User: The target is the Exiguobacterium glyoxalase/bleomycin resistance protein/dioxygenase: MKVNRIDHVSINVLSLVEVTHFFVSLGFVVKGEWESSGPQLDRITGLRNVKTSCAALGVPDGETWLELVQYQNPVDTGQSSNEVHAAGLRHLCLNVESLDAMMTIVNEQGYTSISPAEQFGETYRICYVRGPEGIILEIAENYLKLKKGKDVS

The starting minibinder is: DSNLYQLIDYEIEKIRKGKNAEEFARVARRYIRRNPESIKKRLNSIPDPKQRKKAKKAYEELKALLKKYPR

In silico complex, binder last:
Amino acid sequence: MKVNRIDHVSINVLSLVEVTHFFVSLGFVVKGEWESSGPQLDRITGLRNVKTSCAALGVPDGETWLELVQYQNPVDTGQSSNEVHAAGLRHLCLNVESLDAMMTIVNEQGYTSISPAEQFGETYRICYVRGPEGIILEIAENYLKLKKGKDVS
Amino acid sequence: DSNLYQLIDYEIEKIRKGKNAEEFARVARRYIRRNPESIKKRLNSIPDPKQRKKAKKAYEELKALLKKYPR
């Protein structure tokens, strides 16, 4: 038995409109949008009268996709921990062509990195970003983005 | 910068479809109001002249569309 791939990662959001806008500004493309409700969804989630609005976001050359889910009911009115060290799923790492160019876009959207970029080795730079709703992203630049994974000689 | 055109085009589509158009317009308007000079700079920096003209036209279209949603 094997795991074939990580198919997608899901992030629950309070505002699908706001968070989708943010990820589209970073270069994600909306691949699908839907709403869900009904007994099957209630059974899957273990909740009652669930209603969700969802967006599937991908990058042009990527197979793994990002799922954004807004619960229209029940609405989460509590605030989850945004601490970098909080247990559970914590951050996504986005490999980008240019860290500096991406941080310009992030700053235009009203968000900032936790620190200046840190370098690892000769060609790997990263920083963490607190995005909308406290979503933590890692933005990573390395030499692999200078050559697409299709160039094999 | 193809990301900026894709964002503008996405916002136009969402506002024109009418579903949640007021919310999409509010988010788009806030982005434009926060970043008017930065958006102009990014549009002007698009290398391909045809893509640059297309993106600038889309941006003017978005701004015109937002006039229907003053909030």
């Amino acid at each position: 038995m094997k795991v074939n791939r990580i198919d997608h990662v899901s992030i629950n959001v309070l505002s699908l409109v706001e968070v989708t806008h943010f990820f589209v500004s970073l270069g994600f493309v909306v691949k699908g949008e839907w709403e869900s409700s009904g007994p099957q969804l209630d059974r899957i989630t273990g909740l009652r009268n669930v209603k969700t609005s969802c967006a599937a976001l991908g990058v042009p050359d990527g197979e793994t996709w990002l799922e954004l889910v807004q619960y229209q009911n029940p609405v989460d009115t509590g605030q989850s921990s945004n601490e970098v060290h909080a247990a559970g799923l914590r951050h996504l790492c986005l490999n980008v062509e240019s860290l500096d160019a991406m941080m310009t876009i992030v700053n235009e959207q009203g968000y900032t990195s936790i620190s200046p970029a840190e370098q690892f080795g000769e060609t790997y730079r990263i920083c963490y970003v607190r995005g909308p709703e406290g979503i933590i992203l890692e933005i990573a630049e390395n030499y692999l983005k200078l050559k697409k994974g299709k160039d094999v000689s | 910068d193809s990301n900026l055109y894709q964002l503008i085009d996405y916002e136009i589509e969402k506002i024109r479809k009418g579903k949640n158009a007021e919310e999409f317009a509010r988010v788009a308007r806030r982005y434009i109001r926060r970043n008017p000079e930065s958006i102009k700079k990014r549009l002007n920096s698009i290398p391909d002249p045809k893509q640059r003209k297309k993106a600038k036209k889309a941006y003017e279209e978005l701004k015109a569309l937002l006039k229907k949603y003053p909030r």

Model: Every structure and effect here is a computer prediction, with no lab measurement behind it.

User: Does L7G make the binder hold the target more tightly or more loosely?

Model: More loosely, by prediction. In the binder's first helix, Leu7 rests against target His21, Val24 and Ser25. Glycine only grazes Val24, so the lost packing probably explains the drop.

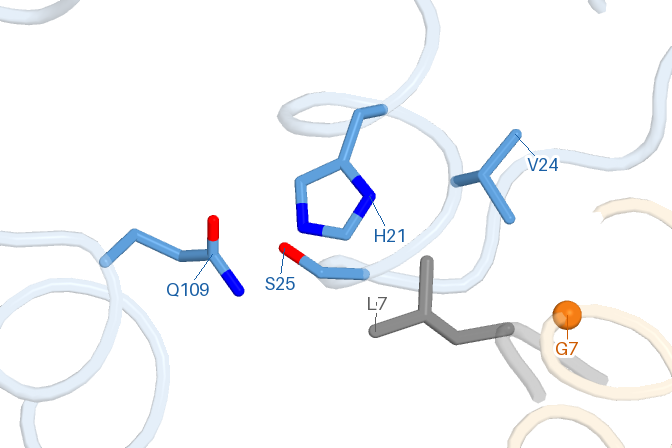
L7G near target His21, Val24 and Ser25, with the old side chain gray, the new orange and target residues blue. In every panel, a dashed line is a polar contact in that particular model; the text counts only contacts that most of the models share.

User: Say what N35H with S38Y does to the interaction.

Model: It is predicted to loosen it greatly. Binder Asn35, in a loop, and Ser38, in the third helix, both hydrogen-bond to target Glu108. Bulky rings may not fit there, but the variant has no reliable pose to inspect.

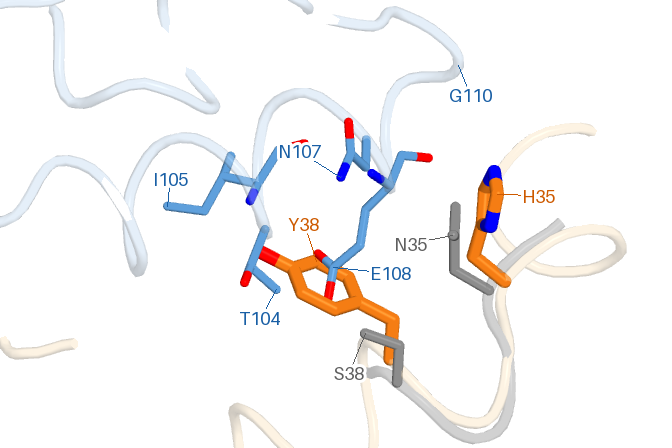
N35H and S38Y overlaid on the earlier pose, near target Asn107 and Glu108.

User: Would L7I make binding worse or better?

Model: Far worse, as modelled, with no dependable placement. Isoleucine is also hydrophobic but branches nearer the backbone, which suggests that the target patch around Val24 needs leucine's shape.

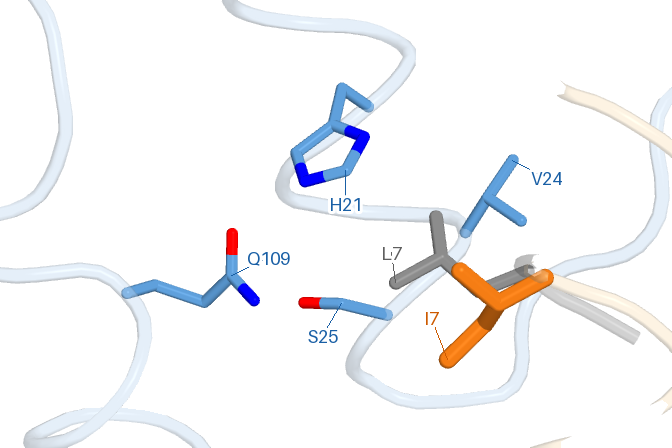
L7I near target His21, Val24 and Ser25.

User: Suppose N3L, V27H and R30S are introduced. What happens?

Model: Predicted binding weakens sharply. The mutations remove binder Asn3's hydrogen bond to the target's Leu26 backbone, Val27's packing against target Val17, Glu18 and His21, and Arg30's salt bridge to that glutamate. The new pose is uncertain, and no single mutation can be blamed.

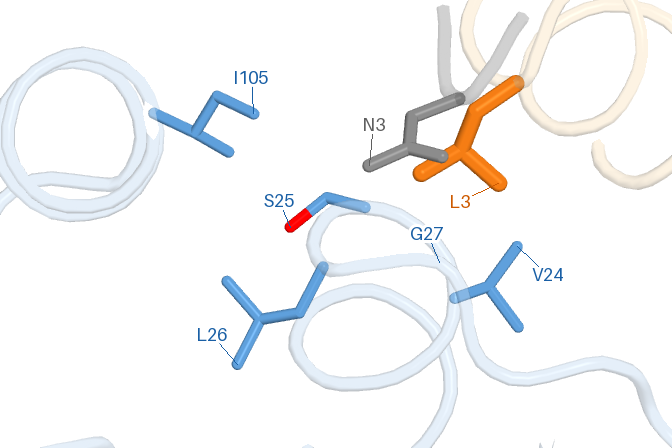
N3L overlaid on the earlier pose, near target Leu26 and Gly27.

User: Does the Y31W variant bind more tightly or more loosely?

Model: More tightly, by prediction, so it becomes the working design. In the binder's second helix, Tyr31 lies against target His21, Glu108 and Gln109. Tryptophan still covers His21 and Gln109 and adds a hydrogen bond to Glu108. Its broader ring and NH donor may both help.

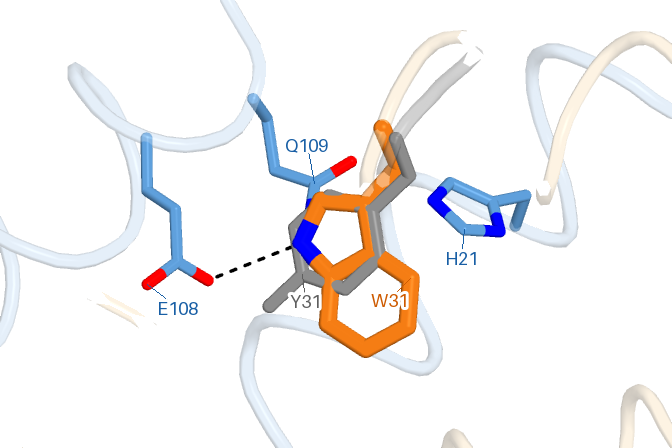
Y31W near target His21, Glu108 and Gln109.

User: What do K14Y and W31T do to the interaction?

Model: They tighten the modelled interaction, and both carry forward. Binder Tyr14 replaces lysine's salt bridge to target Glu33 with a hydrogen bond and packing against Glu33 and Val30. Binder Thr31 still meets target His21 and Gln109 but loses the Glu108 bond. The pose also shifts, so the gain cannot be assigned to either mutation.

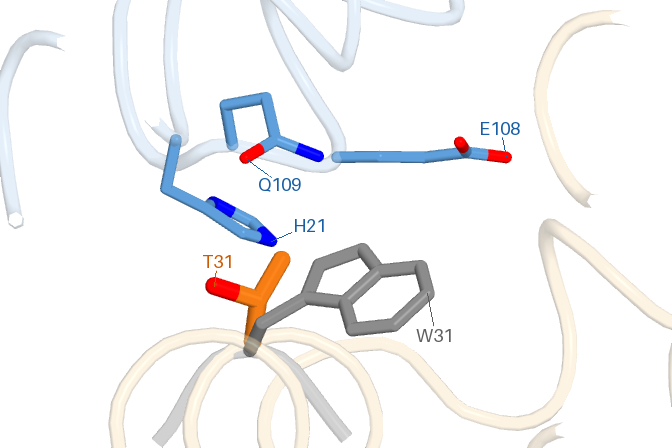
W31T near target His21, Glu108 and Gln109.

User: Hypothetically, would E11Y with R42Y be worse or better?

Model: Far worse in predicted binding. Binder Tyr11 preserves the hydrogen bond to target His21. In the third helix, however, binder Arg42 lies along target Thr104, Ile105 and Glu108, pairing with the glutamate's charge, whereas Tyr42 finds no stable contact in the shifted pose. That loss is a plausible cause.

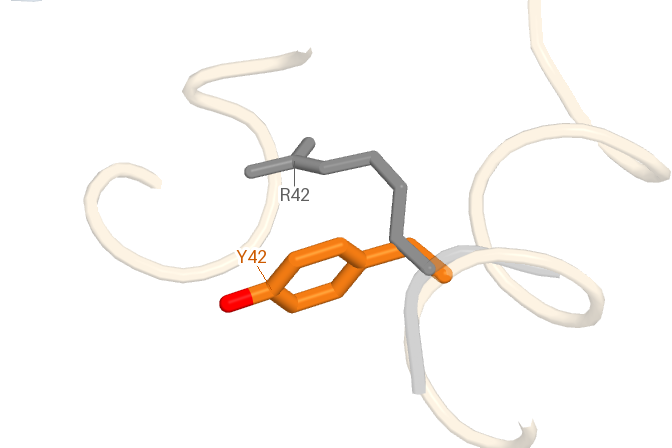
R42Y with the old binder overlaid on the new pose and no target residue close enough to draw.

User: Suppose F24H and T31W go in. What happens?

Model: Binding is expected to improve, and both join the working design. Binder His24 keeps target Val17 but gives up phenylalanine's contacts with Thr20, His21 and Val24. Binder Trp31 regains its bond to target Glu108, and a pose shift returns binder Leu7 to His21. Tryptophan's earlier gain suggests it contributes, though this trial does not isolate it.

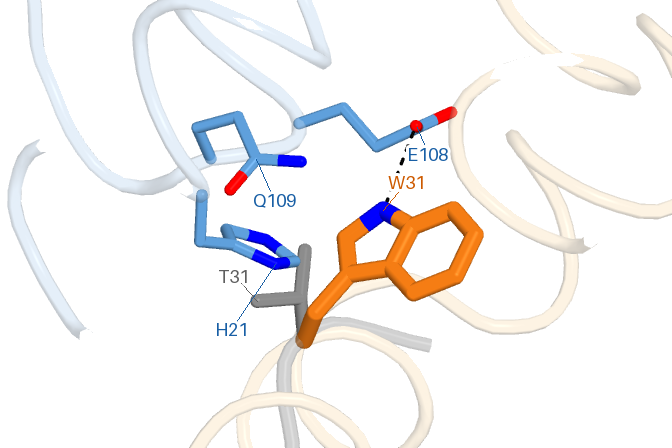
T31W near target His21, Glu108 and Gln109.

User: Is binding tighter or looser with L7Q and E23Y?

Model: Much looser, as computed. Binder Gln7 loses leucine's contact with target His21, while Tyr23 retains target Ser15 and Val17 and adds Glu18. Binder Trp31 also loses its hydrogen bond. A need for leucine at position 7 would fit the earlier trials, but Tyr23 may share the blame.

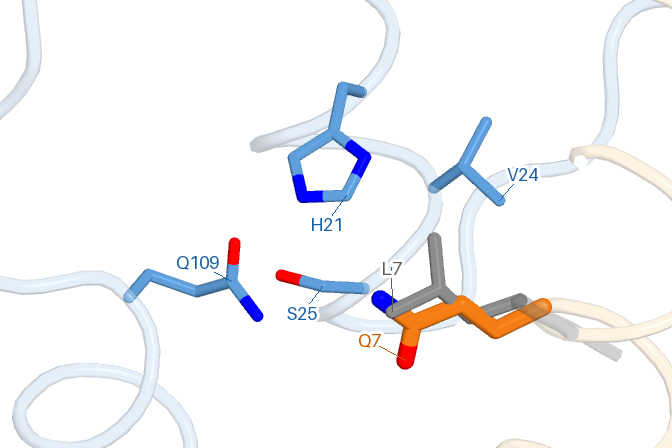
L7Q near target His21, Val24 and Ser25.

User: Say what H24R with S38A does.

Model: It loosens the predicted interaction. Binder Arg24 gains a salt bridge to target Glu33, but Ala38 lacks the hydroxyl that bonds to target Glu108. Binder Tyr14 and Trp31 lose their hydrogen bonds too, and the new charge pair apparently cannot compensate.

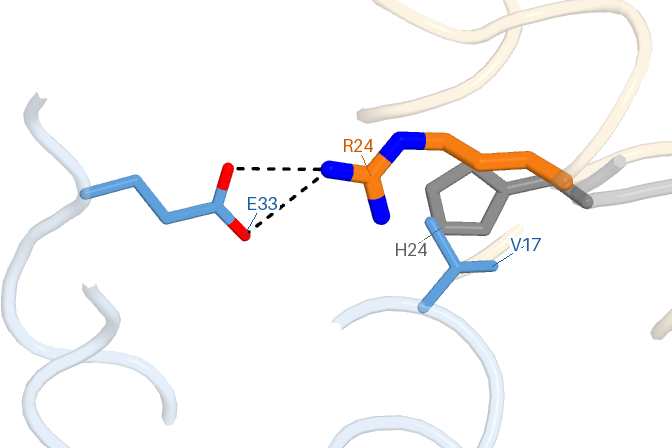
H24R near target Val17 and Glu33.

User: Would E11S with Y14E make binding worse or better?

Model: Neither, by prediction, so the working design stays. Binder Ser11 only brushes target His21, losing the hydrogen bond, and Glu14 puts a negative charge beside target Glu33. Both look unfavorable, so the contacts do not explain this tolerance.

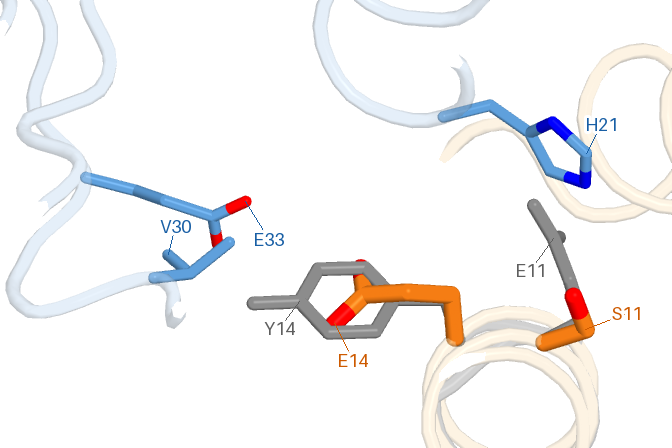
Y14E and E11S near target His21, Val30 and Glu33.

User: What happens if W31R and S38N are introduced?

Model: Binding is expected to weaken. Binder Asn38 still hydrogen-bonds to target Glu108 but no longer packs against it. Binder Arg31 keeps only target Gln109, losing His21 and Glu108, perhaps because a flexible chain covers this surface less well than a broad ring.

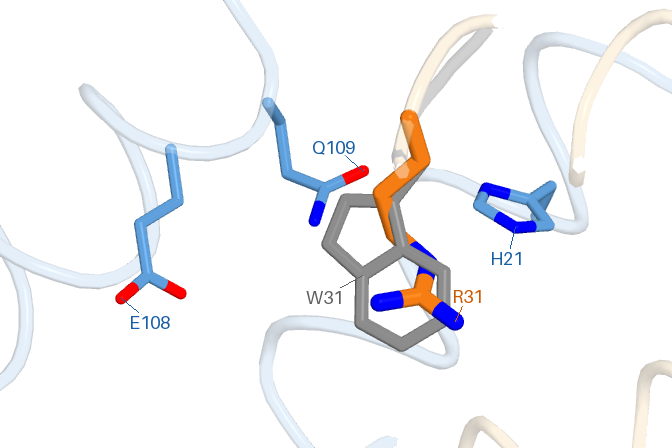
W31R near target His21, Glu108 and Gln109.

User: Do N3P, Y14H and N35K give tighter or looser binding?

Model: Tighter, as modelled, and all three carry forward. Binder Pro3 loses the bond to the target's Leu26 backbone, while His14 keeps a hydrogen bond to target Glu33. Binder Lys35 trades a bond to the target's Glu108 backbone for packing along Asn107 and Glu108. Positive charge may suit that acidic spot, but the contacts give no clear reason for the gain.

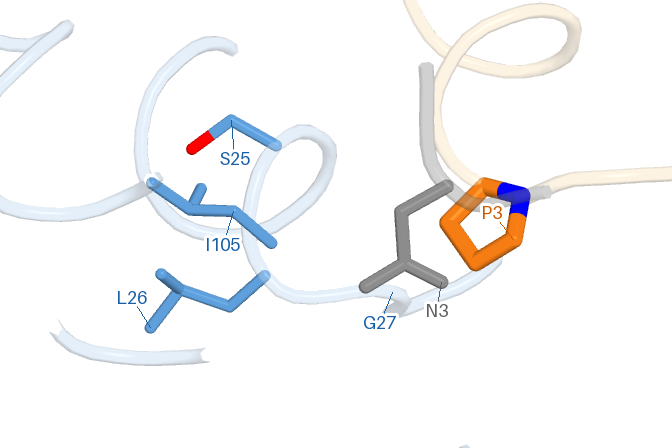
N3P near target Leu26 and Gly27.

User: What do E11L and I39M do to the interaction?

Model: They loosen it greatly in the prediction. Binder Leu11 touches target His21 but cannot hydrogen-bond to it, and binder position 39 hardly reaches target Glu108 with either side chain. The Ser11 variant tolerates losing that same bond, so the size of this drop is unexplained.

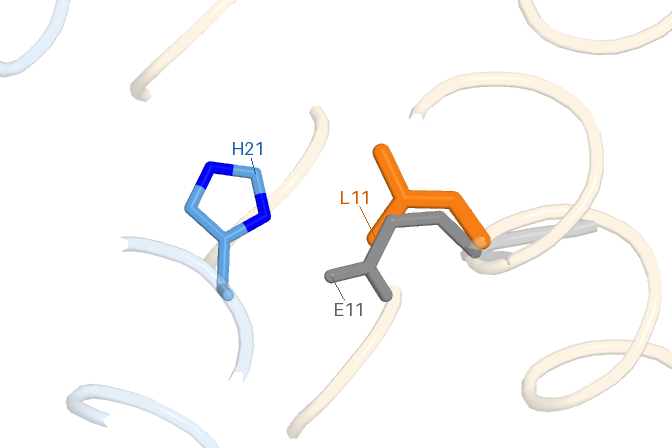
E11L near target His21.

User: Would H14E with R42Y be worse or better?

Model: Far worse for computed binding. Binder Glu14 swaps a hydrogen bond for a like charge beside target Glu33. Binder Tyr42 touches target Thr104 and Glu108 but forms no salt bridge, and binder Trp31 and Lys35 lose their packing against Glu108. Since Glu14 is tolerated in an earlier pairing, R42Y is the likelier cause.

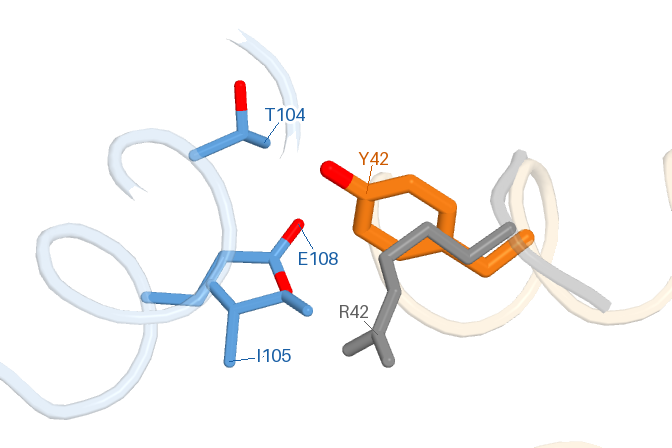
R42Y near target Thr104, Ile105 and Glu108.

User: Suppose W31F, K35N and R42Y are introduced. What happens?

Model: Predicted binding falls steeply. Binder Asn35 recovers its bond to the target's Glu108 backbone, but the smaller Phe31 no longer reaches that residue, and Tyr42 makes no lasting contact. The missing arginine is again suspect, though it is never replaced alone.

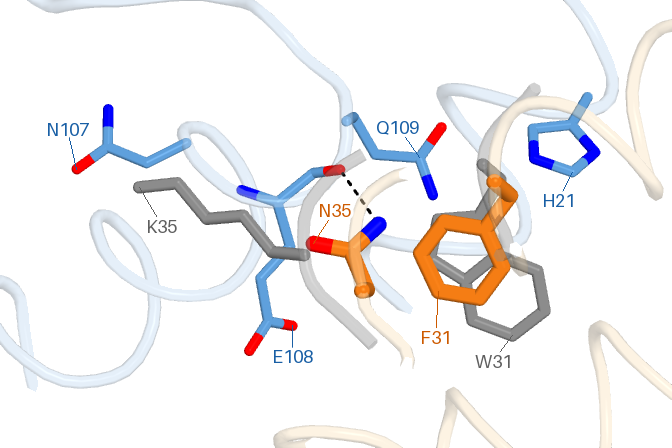
W31F and K35N near target His21, Asn107, Glu108 and Gln109.

User: Which design is best overall?

Model: The working design carrying N3P, K14H, F24H, Y31W and N35K, which has a confidently modelled interface and far better predicted binding than the start: DSPLYQLIDYEIEHIRKGKNAEEHARVARRWIRRKPESIKKRLNSIPDPKQRKKAKKAYEELKALLKKYPR

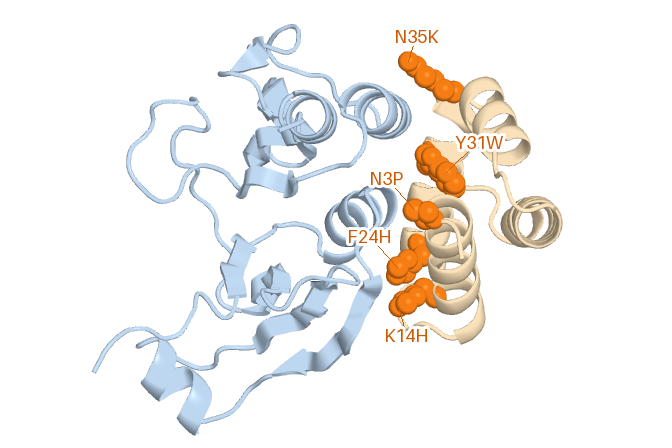
The final complex, with the target pale blue, the binder pale orange and side chains that differ from the start as orange spheres.

User: What does this target want from a binder?

Model: The predictions favor well-shaped hydrophobic packing around target His21. The clearest evidence, from single mutations, supports leucine at binder position 7 and tryptophan over tyrosine at 31. Around target Glu108, they favor a small hydrogen-bonding serine at binder position 38 and a positive arginine at 42, though that evidence comes from combined mutations.

The best design also keeps binder Tyr10 and Val27 for packing, Glu11 bonded to target His21, and Lys19 and Arg30 paired with target Glu35 and Glu18, none tested individually. Binder position 14 appears more permissive.

The predictions argue against glycine, isoleucine or glutamine at binder position 7 and tyrosine at 42, and suggest caution over replacing Ser38, or putting arginine at 31 or bulky residues at 11.